Biochemist: What surface of the target does this nanobody cover? The target is bacterial D-alanine--poly(phosphoribitol) ligase subunit 2.

The target sequence is: MTTIHNQIRQYVDDNFLLGARDLQYGNSDSLLDLHILDSTGVLELILFLEQTWGIQVADTEMLPENLDSVDAIAAYVQRKQAIKTAA

The starting nanobody is: QVQLQESGGGLVQPGGSLRLSCAASGFTFINAAMSWVRQAPGEGREWVSSIEIRSGTPYYADSVKGRFTIARDNVKNTLYLLMDSLKSDDTAVYYCARVDIGPSRRLSLYWGQGTQVTVSS

Structure prediction before any mutation:
Amino acid sequence: MTTIHNQIRQYVDDNFLLGARDLQYGNSDSLLDLHILDSTGVLELILFLEQTWGIQVADTEMLPENLDSVDAIAAYVQRKQAIKTAA
Amino acid sequence: QVQLQESGGGLVQPGGSLRLSCAASGFTFINAAMSWVRQAPGEGREWVSSIEIRSGTPYYADSVKGRFTIARDNVKNTLYLLMDSLKSDDTAVYYCARVDIGPSRRLSLYWGQGTQVTVSS
């Protein structure tokens, strides 16, 4: 598990799970299907990613393959950081 | 098609109050929330408040808790932000935003054009 994965899981645990810290979920599990992420949480998550890693989340990138699991979010952040550094 | 238009911004003295409005159209009901986000010049976007459309459950950032009230009027399809005890740090462009989550987990985020709030002595 990378540092990015750890930071994402910590954010999810602290902000979306609150008192259910023993809830087991895998890094590839759908956060929407598990009801860990909902419509109020999506915007907060996006702003957390932008603030934490200095990336910009474009409207066209708001897709489940980028945002609906810890693995997806981590991979998305890594891709966006590579683009930011190359620019 | 969701459309969002903010209004009610302006110039106000510290300690003053304002009510922002956001007229919404093209509204869907499933997995929807509406939010206020603000951006001061040279700053990143800061989440202010959200409300679940179906339940009316409000959420606030710590920086505005106790001073701002989010509300909705489902008959008028209008979102409100009542801002009391305004401080210079509240100066920003305020944006209305809406998040929809569709049946296939399609995420949609919609923004208004923003309304300027300026708090100065």
């Amino acid at each position: 598990m990378t540092t990015i994965h750890n930071q994402i899981r910590q954010y999810v645990d602290d902000n979306f799970l609150l008192g259910a810290r023993d809830l087991q979920y895998g890094n590839s599990d759908s956060l929407l299907d598990l009801h860990i992420l909902d419509s109020t949480g999506v915007l907060e998550l996006i702003l957390f990613l932008e603030q934490t890693w200095g990336i910009q989340v474009a409207d066209t990138e708001m897709l489940p393959e980028n945002l609906d699991s810890v693995d997806a979010i981590a991979a998305y952040v890594q891709r966006k950081q590579a683009i930011k550094t190359a620019a | 098609q969701v459309q969002l238009q903010e209004s009610g911004g302006g110039l106000v003295q510290p300690g003053g109050s304002l009510r922002l409005s956001c007229a919404a159209s093209g509204f869907t009901f499933i997995n929807a929330a509406m939010s206020w986000v603000r951006q001061a010049p040279g700053e990143g976007r800061e989440w202010v408040s959200s409300i679940e459309i179906r339940s009316g459950t409000p959420y606030y950032a710590d920086s505005v808790k106790g001073r701002f009230t989010i509300a909705r009027d489902n008959v008028k399809n209008t979102l409100y932000l009542l801002m009391d005890s305004l401080k210079s740090d509240d100066t920003a462009v305020y944006y209305c935003a809406r998040v929809d989550i569709g049946p296939s987990r399609r995420l949609s985020l919609y923004w208004g054009q923003g309304t300027q709030v300026t708090v100065s002595s």

Structural biologist: It covers a mostly helical face with some adjoining loops. There the target presents hydrophobic Leu32, Val42, Leu43, Met62 and Leu67, small polar Ser39 and Thr40, and acidic residues including Asp33, Glu50 and Asp68. The binder meets it with all three CDR loops and part of its framework. Numbering is sequential along each chain and follows no antibody scheme. All structures and binding outcomes here are computed predictions, with nothing measured experimentally.

Biochemist: Does Val99Ser, in CDR3, make this nanobody a better binder?

Structural biologist: Yes, it is predicted to. Valine rests against the target's Ser39 and Val42, while serine keeps the Val42 contact and hydrogen-bonds to the Ser39 backbone. Elsewhere, the backbone of binder Ala32 bonds to target Ser39, binder Ile101 reaches target Val42, and binder Arg106 bonds to the backbone of target Asp59. A small polar side chain seems to suit this spot, and the candidate becomes the baseline for comparison.

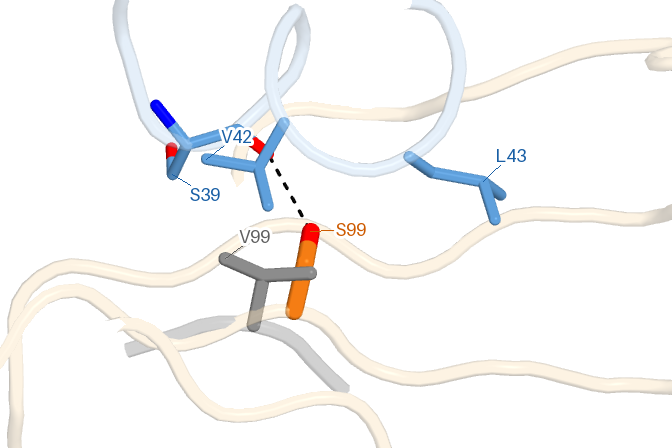
Val99Ser is shown with the old side chain in gray, the new one in orange, and target Ser39, Val42 and Leu43 in blue. These views use one predicted model apiece and draw its polar contacts as dashes; the discussion ignores those that don't recur across predictions.

Biochemist: Does Leu109Tyr, also in CDR3, compromise binding relative to that baseline?

Structural biologist: Yes, severely, according to the prediction. Leucine lies against the target's hydrophobic Leu43 and Met62, and with tyrosine the binder has no reliable placement. The larger, more rigid side chain may fit this patch poorly. Leu109 stays.

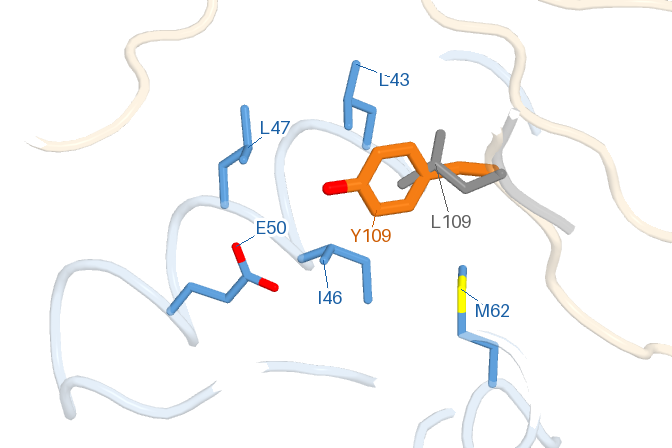
Leu109Tyr is shown with target Leu43, Ile46, Leu47, Glu50 and Met62.

Biochemist: Were the binder to carry Ile101Arg, how would it fare?

Structural biologist: Likely far worse than the baseline. This CDR3 isoleucine nestles among the target's Leu32, Asp38, Ser39 and Val42, whereas the arginine candidate yields no trustworthy complex. Despite the nearby aspartate, a long charged side chain is probably a poor replacement for compact nonpolar packing, so isoleucine is kept.

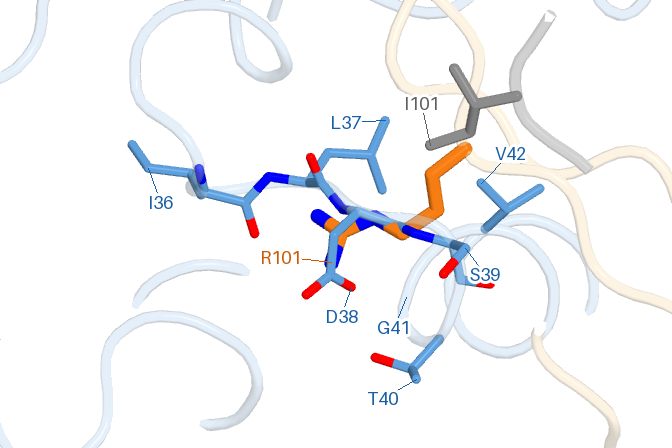
Ile101Arg is laid onto the earlier design's pose, near target Leu37, Asp38, Ser39 and Val42.

Biochemist: Does Arg105Gly improve the binder?

Structural biologist: No, predicted binding is worse. From CDR3, arginine forms salt bridges with the target's Asp33 and Asp68, hydrogen-bonds to Ser30 and leans on Leu32. Glycine only grazes target Leu32 and Pro64. Binder Ser99 and Ile101 also lose target Val42, and binder Arg106 loses its bond to target Asp59. Removing the positive charge beside those aspartates is a plausible cause, and the baseline stands.

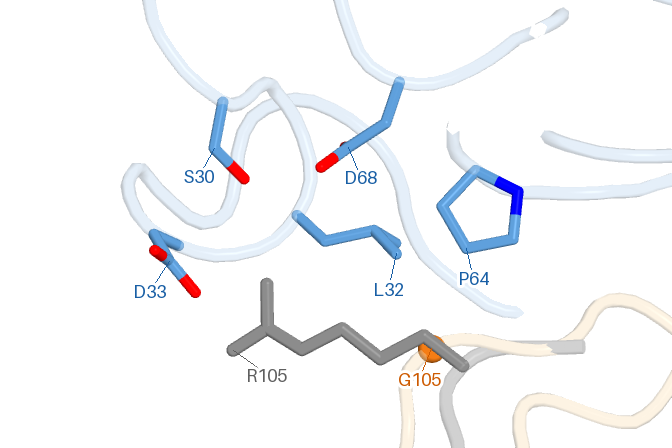
Arg105Gly is shown with target Ser30, Leu32, Asp33, Pro64 and Asp68.

Biochemist: Does the neighbouring Ser104Trp compromise binding?

Structural biologist: Yes, it is expected to. Serine just brushes target Pro64, and tryptophan finds no lasting partner. Meanwhile binder Ser99 loses target Val42, and binder Arg105 and Arg106 lose their hydrogen bonds to target Ser30 and Asp59. The bulky ring may disturb CDR3 while offering nothing in return, so serine remains.

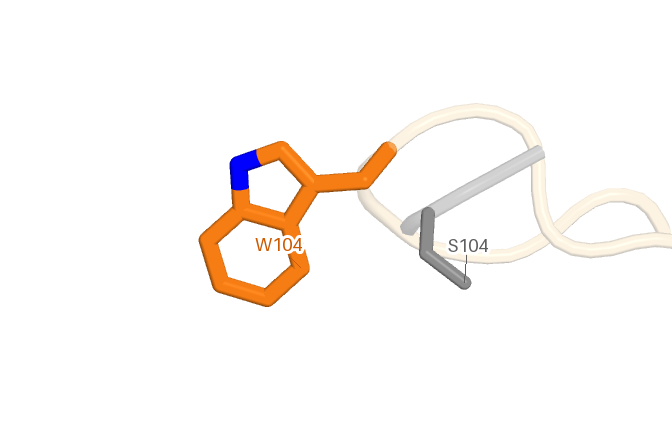
Ser104Trp is shown with no target residue close enough to be drawn.

Biochemist: How would a candidate with Ala33Thr, in CDR1, fare?

Structural biologist: Likely worse than the baseline. Alanine fits against the target's Ser39 and Thr40, but threonine retains only Thr40. The binder's Ala32, Val37 and Tyr59 lose their respective contacts with target Ser39, Leu43 and Thr40, although binder Gly44 gains a backbone hydrogen bond to target Gln51 and binder Leu107 meets target Ser39. I infer that the extra bulk shifts how the binder sits. Alanine is retained.

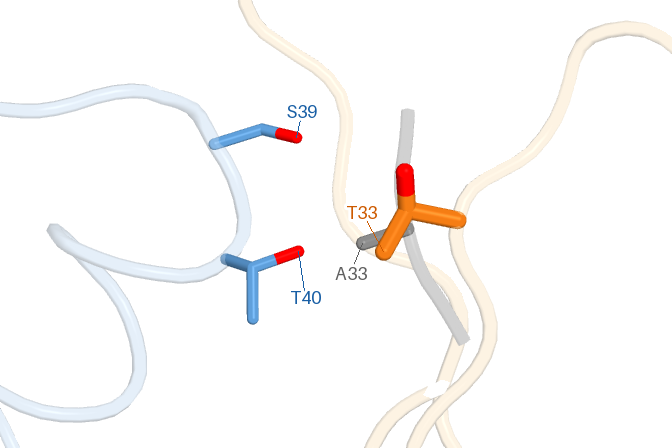
Ala33Thr is shown beside target Ser39 and Thr40.

Biochemist: Does Tyr59Leu, in the binder's CDR2, make it bind better?

Structural biologist: No, the prediction is about the same. Tyrosine touches target Thr40, while leucine makes no consistent contact. Binder Ala32 and Ala33 lose their hold on the target's Ser39 and Thr40 region, but binder Ser50 and Ser99 gain contacts there. These changes may offset one another, and the baseline keeps tyrosine.

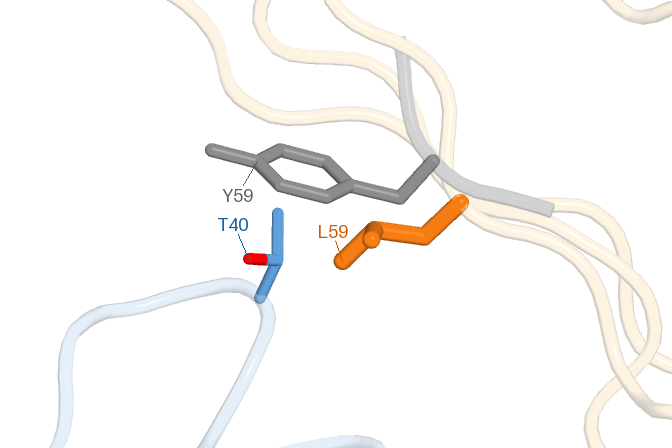
Tyr59Leu is shown beside target Thr40.

Biochemist: Does Asn31Tyr, in CDR1, weaken binding?

Structural biologist: Yes, in the prediction it does. Asparagine scarcely reaches target Ser39. The tyrosine residue hydrogen-bonds to it through the backbone, but binder Ala32 loses its equivalent bond, and binder Ser99 and Ile101 lose target Val42. That looks like an exchange of hydrogen bonds at the expense of packing, and the substitution is dropped.

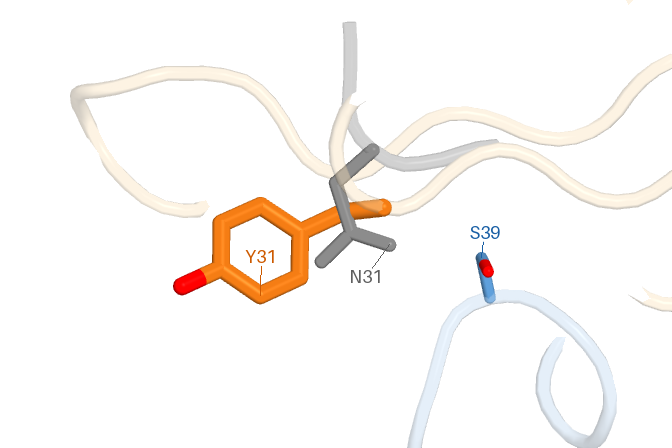
Asn31Tyr is shown beside target Ser39.

Biochemist: Were the binder to carry Arg105Lys, how would it compare?

Structural biologist: Likely better than the baseline. Lysine preserves the salt bridges to target Asp33 and Asp68, the hydrogen bond to Ser30 and the contact with Leu32, and it also rests against target Pro64. Taken with the glycine result, this suggests that positive charge matters and that lysine's smaller tip fits more comfortably. The baseline now carries Val99Ser/Arg105Lys.

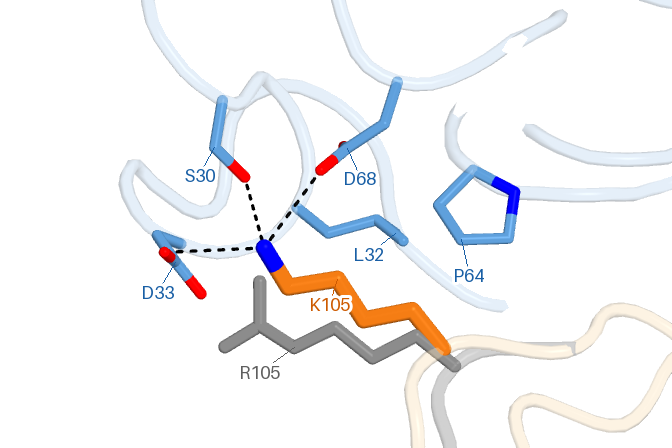
Arg105Lys is shown with target Ser30, Leu32, Asp33, Pro64 and Asp68.

Biochemist: Does Leu107Gln, in CDR3, make a better binder?

Structural biologist: No, a far worse one is predicted. Leucine sits among the target's Val42, Met62 and Leu67, with a hydrogen bond between its backbone and that of Met62. Glutamine leaves the binder without a dependable pose, perhaps because burying a polar amide among those hydrophobic side chains is costly. The baseline is unchanged.

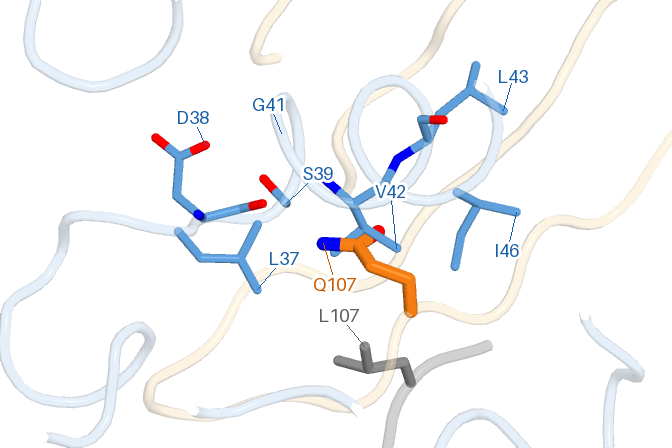
Leu107Gln is laid onto the earlier design's pose, near target Leu37, Val42, Leu43 and Ile46.

Biochemist: Does Leu107Met compromise binding?

Structural biologist: No, it is a predicted improvement. Methionine keeps the same target partners, Val42, Met62 and Leu67, along with the backbone hydrogen bond, and binder Ile101 picks up target Leu32 in this comparison. An unbranched, flexible nonpolar chain may adapt better to the patch. The baseline becomes Val99Ser/Arg105Lys/Leu107Met.

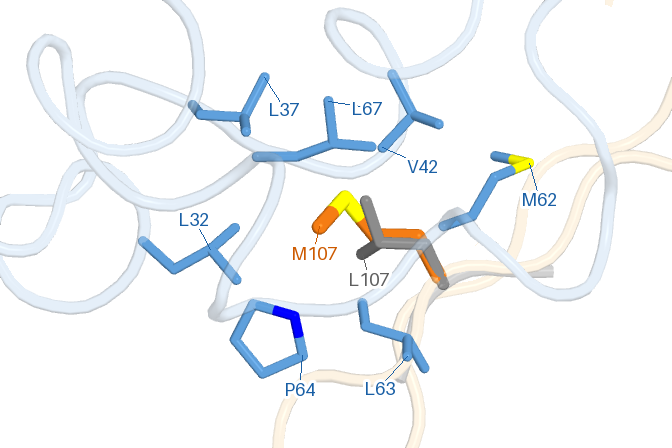
Leu107Met is shown among target residues including Leu32, Val42, Met62 and Leu67.

Biochemist: How would the binder fare with Ser108Ile, the next position along?

Structural biologist: Likely far worse than the baseline. Serine makes only glancing contact with target Met62, yet the isoleucine candidate cannot be placed with confidence. So slight a contact does not explain so large a loss. Serine stays.

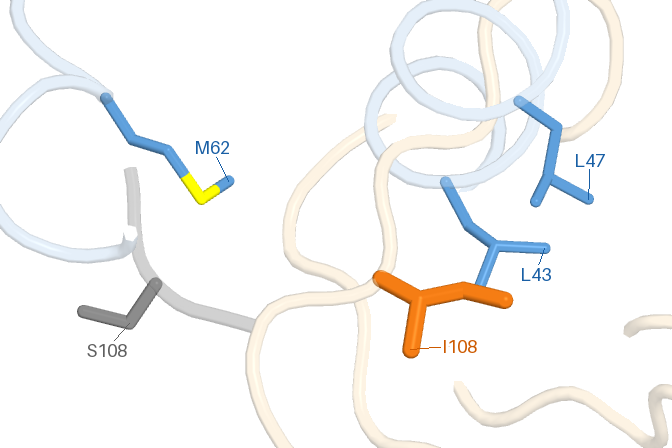
Ser108Ile is laid onto the earlier design's pose, near target Leu43, Leu47 and Met62.

Biochemist: Does Arg106Pro strengthen binding?

Structural biologist: No, modelled binding is far worse. In this baseline the arginine lies along target Leu63, and with proline no convincing complex emerges. Proline restricts the backbone, so beyond removing that contact it might distort CDR3 between the binder's Lys105 and Met107. Arginine is kept.

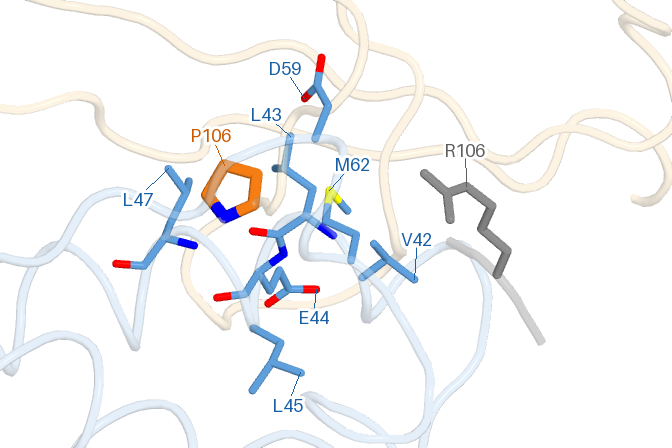
Arg106Pro is laid onto the earlier design's pose, near target Val42, Leu43, Asp59 and Met62.

Biochemist: Does Ala33Tyr compromise binding relative to the baseline?

Structural biologist: Yes, the predicted loss is large. The CDR1 alanine sits close against target Ser39 and Thr40, and tyrosine gives no reliable binding arrangement. Since threonine is worse here and tyrosine far worse, there seems to be little room beyond a methyl group. Alanine remains.

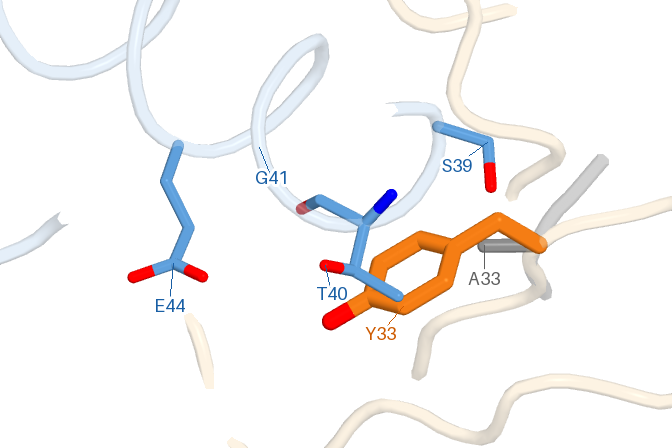
Ala33Tyr is laid onto the earlier design's pose, near target Ser39, Thr40, Gly41 and Glu44.

Biochemist: Were the binder to carry Met107His, how would it do?

Structural biologist: Likely far worse than the baseline. Histidine keeps target Val42 and Met62 and the backbone hydrogen bond, but trades target Leu67 for Leu32. Binder Ser99 and Ile101 lose target Val42, and binder Leu109 loses the contact it has in this baseline with target Ile46. As with glutamine, polarity appears unwelcome here, so methionine stays.

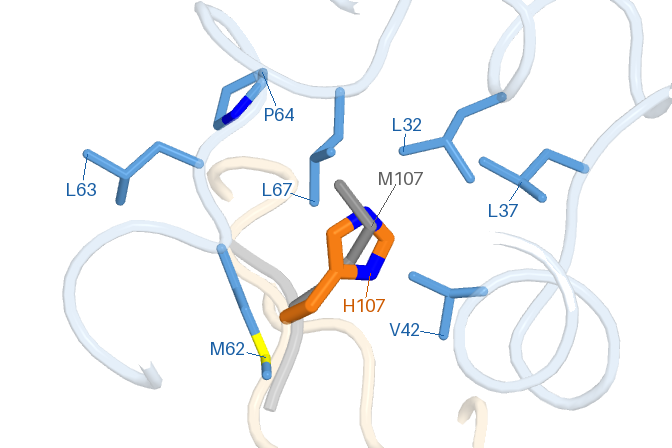
Met107His is shown among target residues including Leu32, Val42, Met62 and Leu67.

Biochemist: Does Ser99Thr make this a better binder?

Structural biologist: No, it is predicted to be about the same. Threonine still touches target Val42 but lacks serine's hydrogen bond to the Ser39 backbone. Binder Ser50 and Met107 gain target Thr40 and Leu63, while binder Ile101 and Leu109 lose target Leu32 and Ile46. That hydrogen bond therefore seems dispensable, and may not be the whole reason serine outperforms valine. The baseline keeps serine.

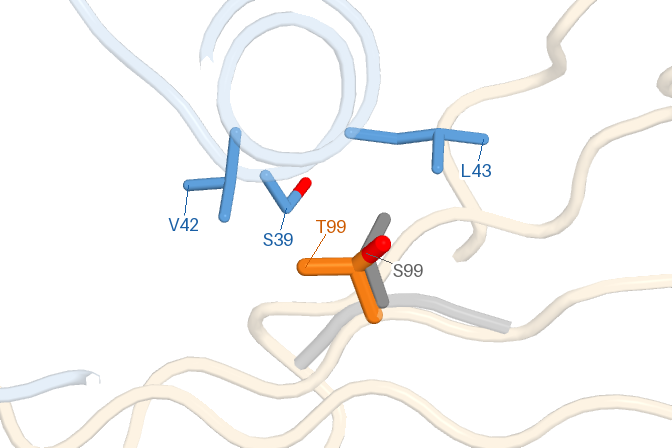
Ser99Thr is shown with target Ser39, Val42 and Leu43.

Biochemist: Does Met107Tyr weaken binding?

Structural biologist: Yes, computed binding is worse. Tyrosine keeps methionine's contacts and adds target Leu32, and binder Ser50 meets target Thr40. However, binder Ser99 loses target Val42 and binder Leu109 loses target Ile46. The ring may supply useful nonpolar surface while crowding its neighbours, and it is not carried forward.

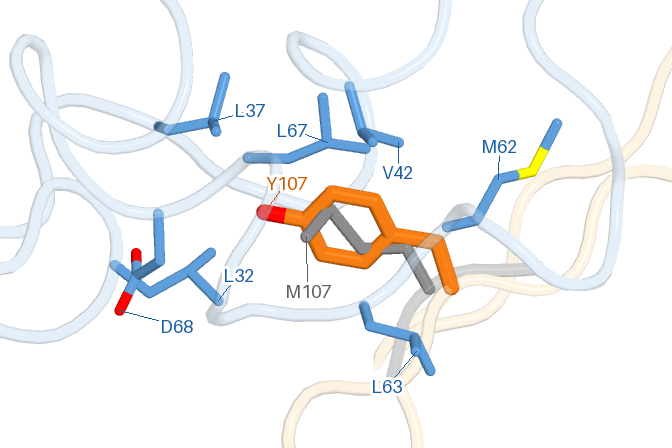
Met107Tyr is shown among target residues including Leu32, Val42, Met62 and Leu67.

Biochemist: How would a candidate with Arg106Phe fare?

Structural biologist: Likely worse than the baseline. Arginine rests on target Leu63, whereas phenylalanine only skims the target's Met62, Leu63 and Pro64. A rigid ring may follow this target loop less well than a long flexible chain does. Arginine stays.

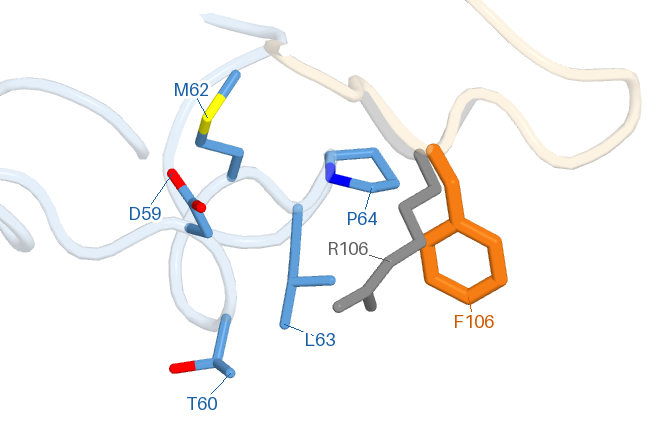
Arg106Phe is shown with target Asp59, Thr60, Met62, Leu63 and Pro64.

Biochemist: Does Leu109Tyr make a better binder on the present baseline?

Structural biologist: No, it is again predicted to be far worse. This time tyrosine touches the same target residues as leucine: Leu43, Ile46 and Met62. Binder Met107 gains target Leu32 and Leu37, while binder Ser99 loses target Val42. These contacts do not account for the size of the drop, though a poor fit for the ring remains plausible. Leucine is retained.

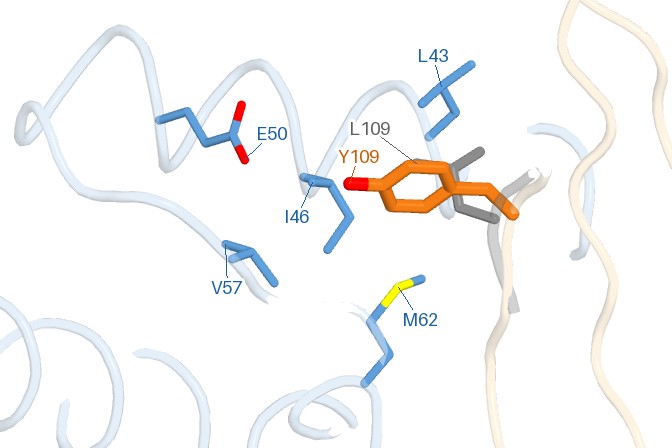
Leu109Tyr is shown with target Leu43, Ile46, Glu50, Val57 and Met62.

Biochemist: Which candidate ranks best overall?

Structural biologist: The one carrying Val99Ser/Arg105Lys/Leu107Met. Its predicted binding is far better than that of the starting nanobody, and its interface is modelled with moderate confidence.

Its sequence is: QVQLQESGGGLVQPGGSLRLSCAASGFTFINAAMSWVRQAPGEGREWVSSIEIRSGTPYYADSVKGRFTIARDNVKNTLYLLMDSLKSDDTAVYYCARSDIGPSKRMSLYWGQGTQVTVSS

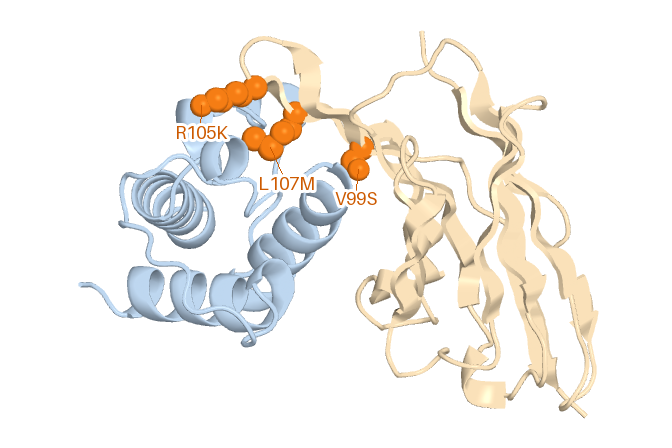
The whole final complex is shown with the target in pale blue, the binder in pale orange, and side chains that differ from the start as orange spheres.

Biochemist: So what does this target want from a binder?

Structural biologist: The predictions favor a CDR3 that lays nonpolar, nonaromatic side chains across the target's Leu32, Val42, Leu43, Ile46, Met62 and Leu67. In the binder, that means isoleucine at 101, methionine ahead of leucine at 107, and leucine at 109. They also favor a positive charge at binder position 105, preferably lysine, to pair with target Asp33 and Asp68. Near target Ser39, small binder residues do best: alanine at 33, and serine or threonine at 99.

The binder's framework completes the modelled interface, with Val37, Trp47 and Trp111 around target Leu43, and Arg45 paired with target Glu50, although no candidate tests those positions. Binder position 59 tolerates leucine in place of tyrosine.

The binder changes that the predictions disfavor are polar or aromatic residues at 107, arginine at 101, tyrosine at 109, glycine at 105, and proline or phenylalanine in place of Arg106. They also argue against added bulk at 33, and at 31, 104 and 108, even though those residues hardly meet the target.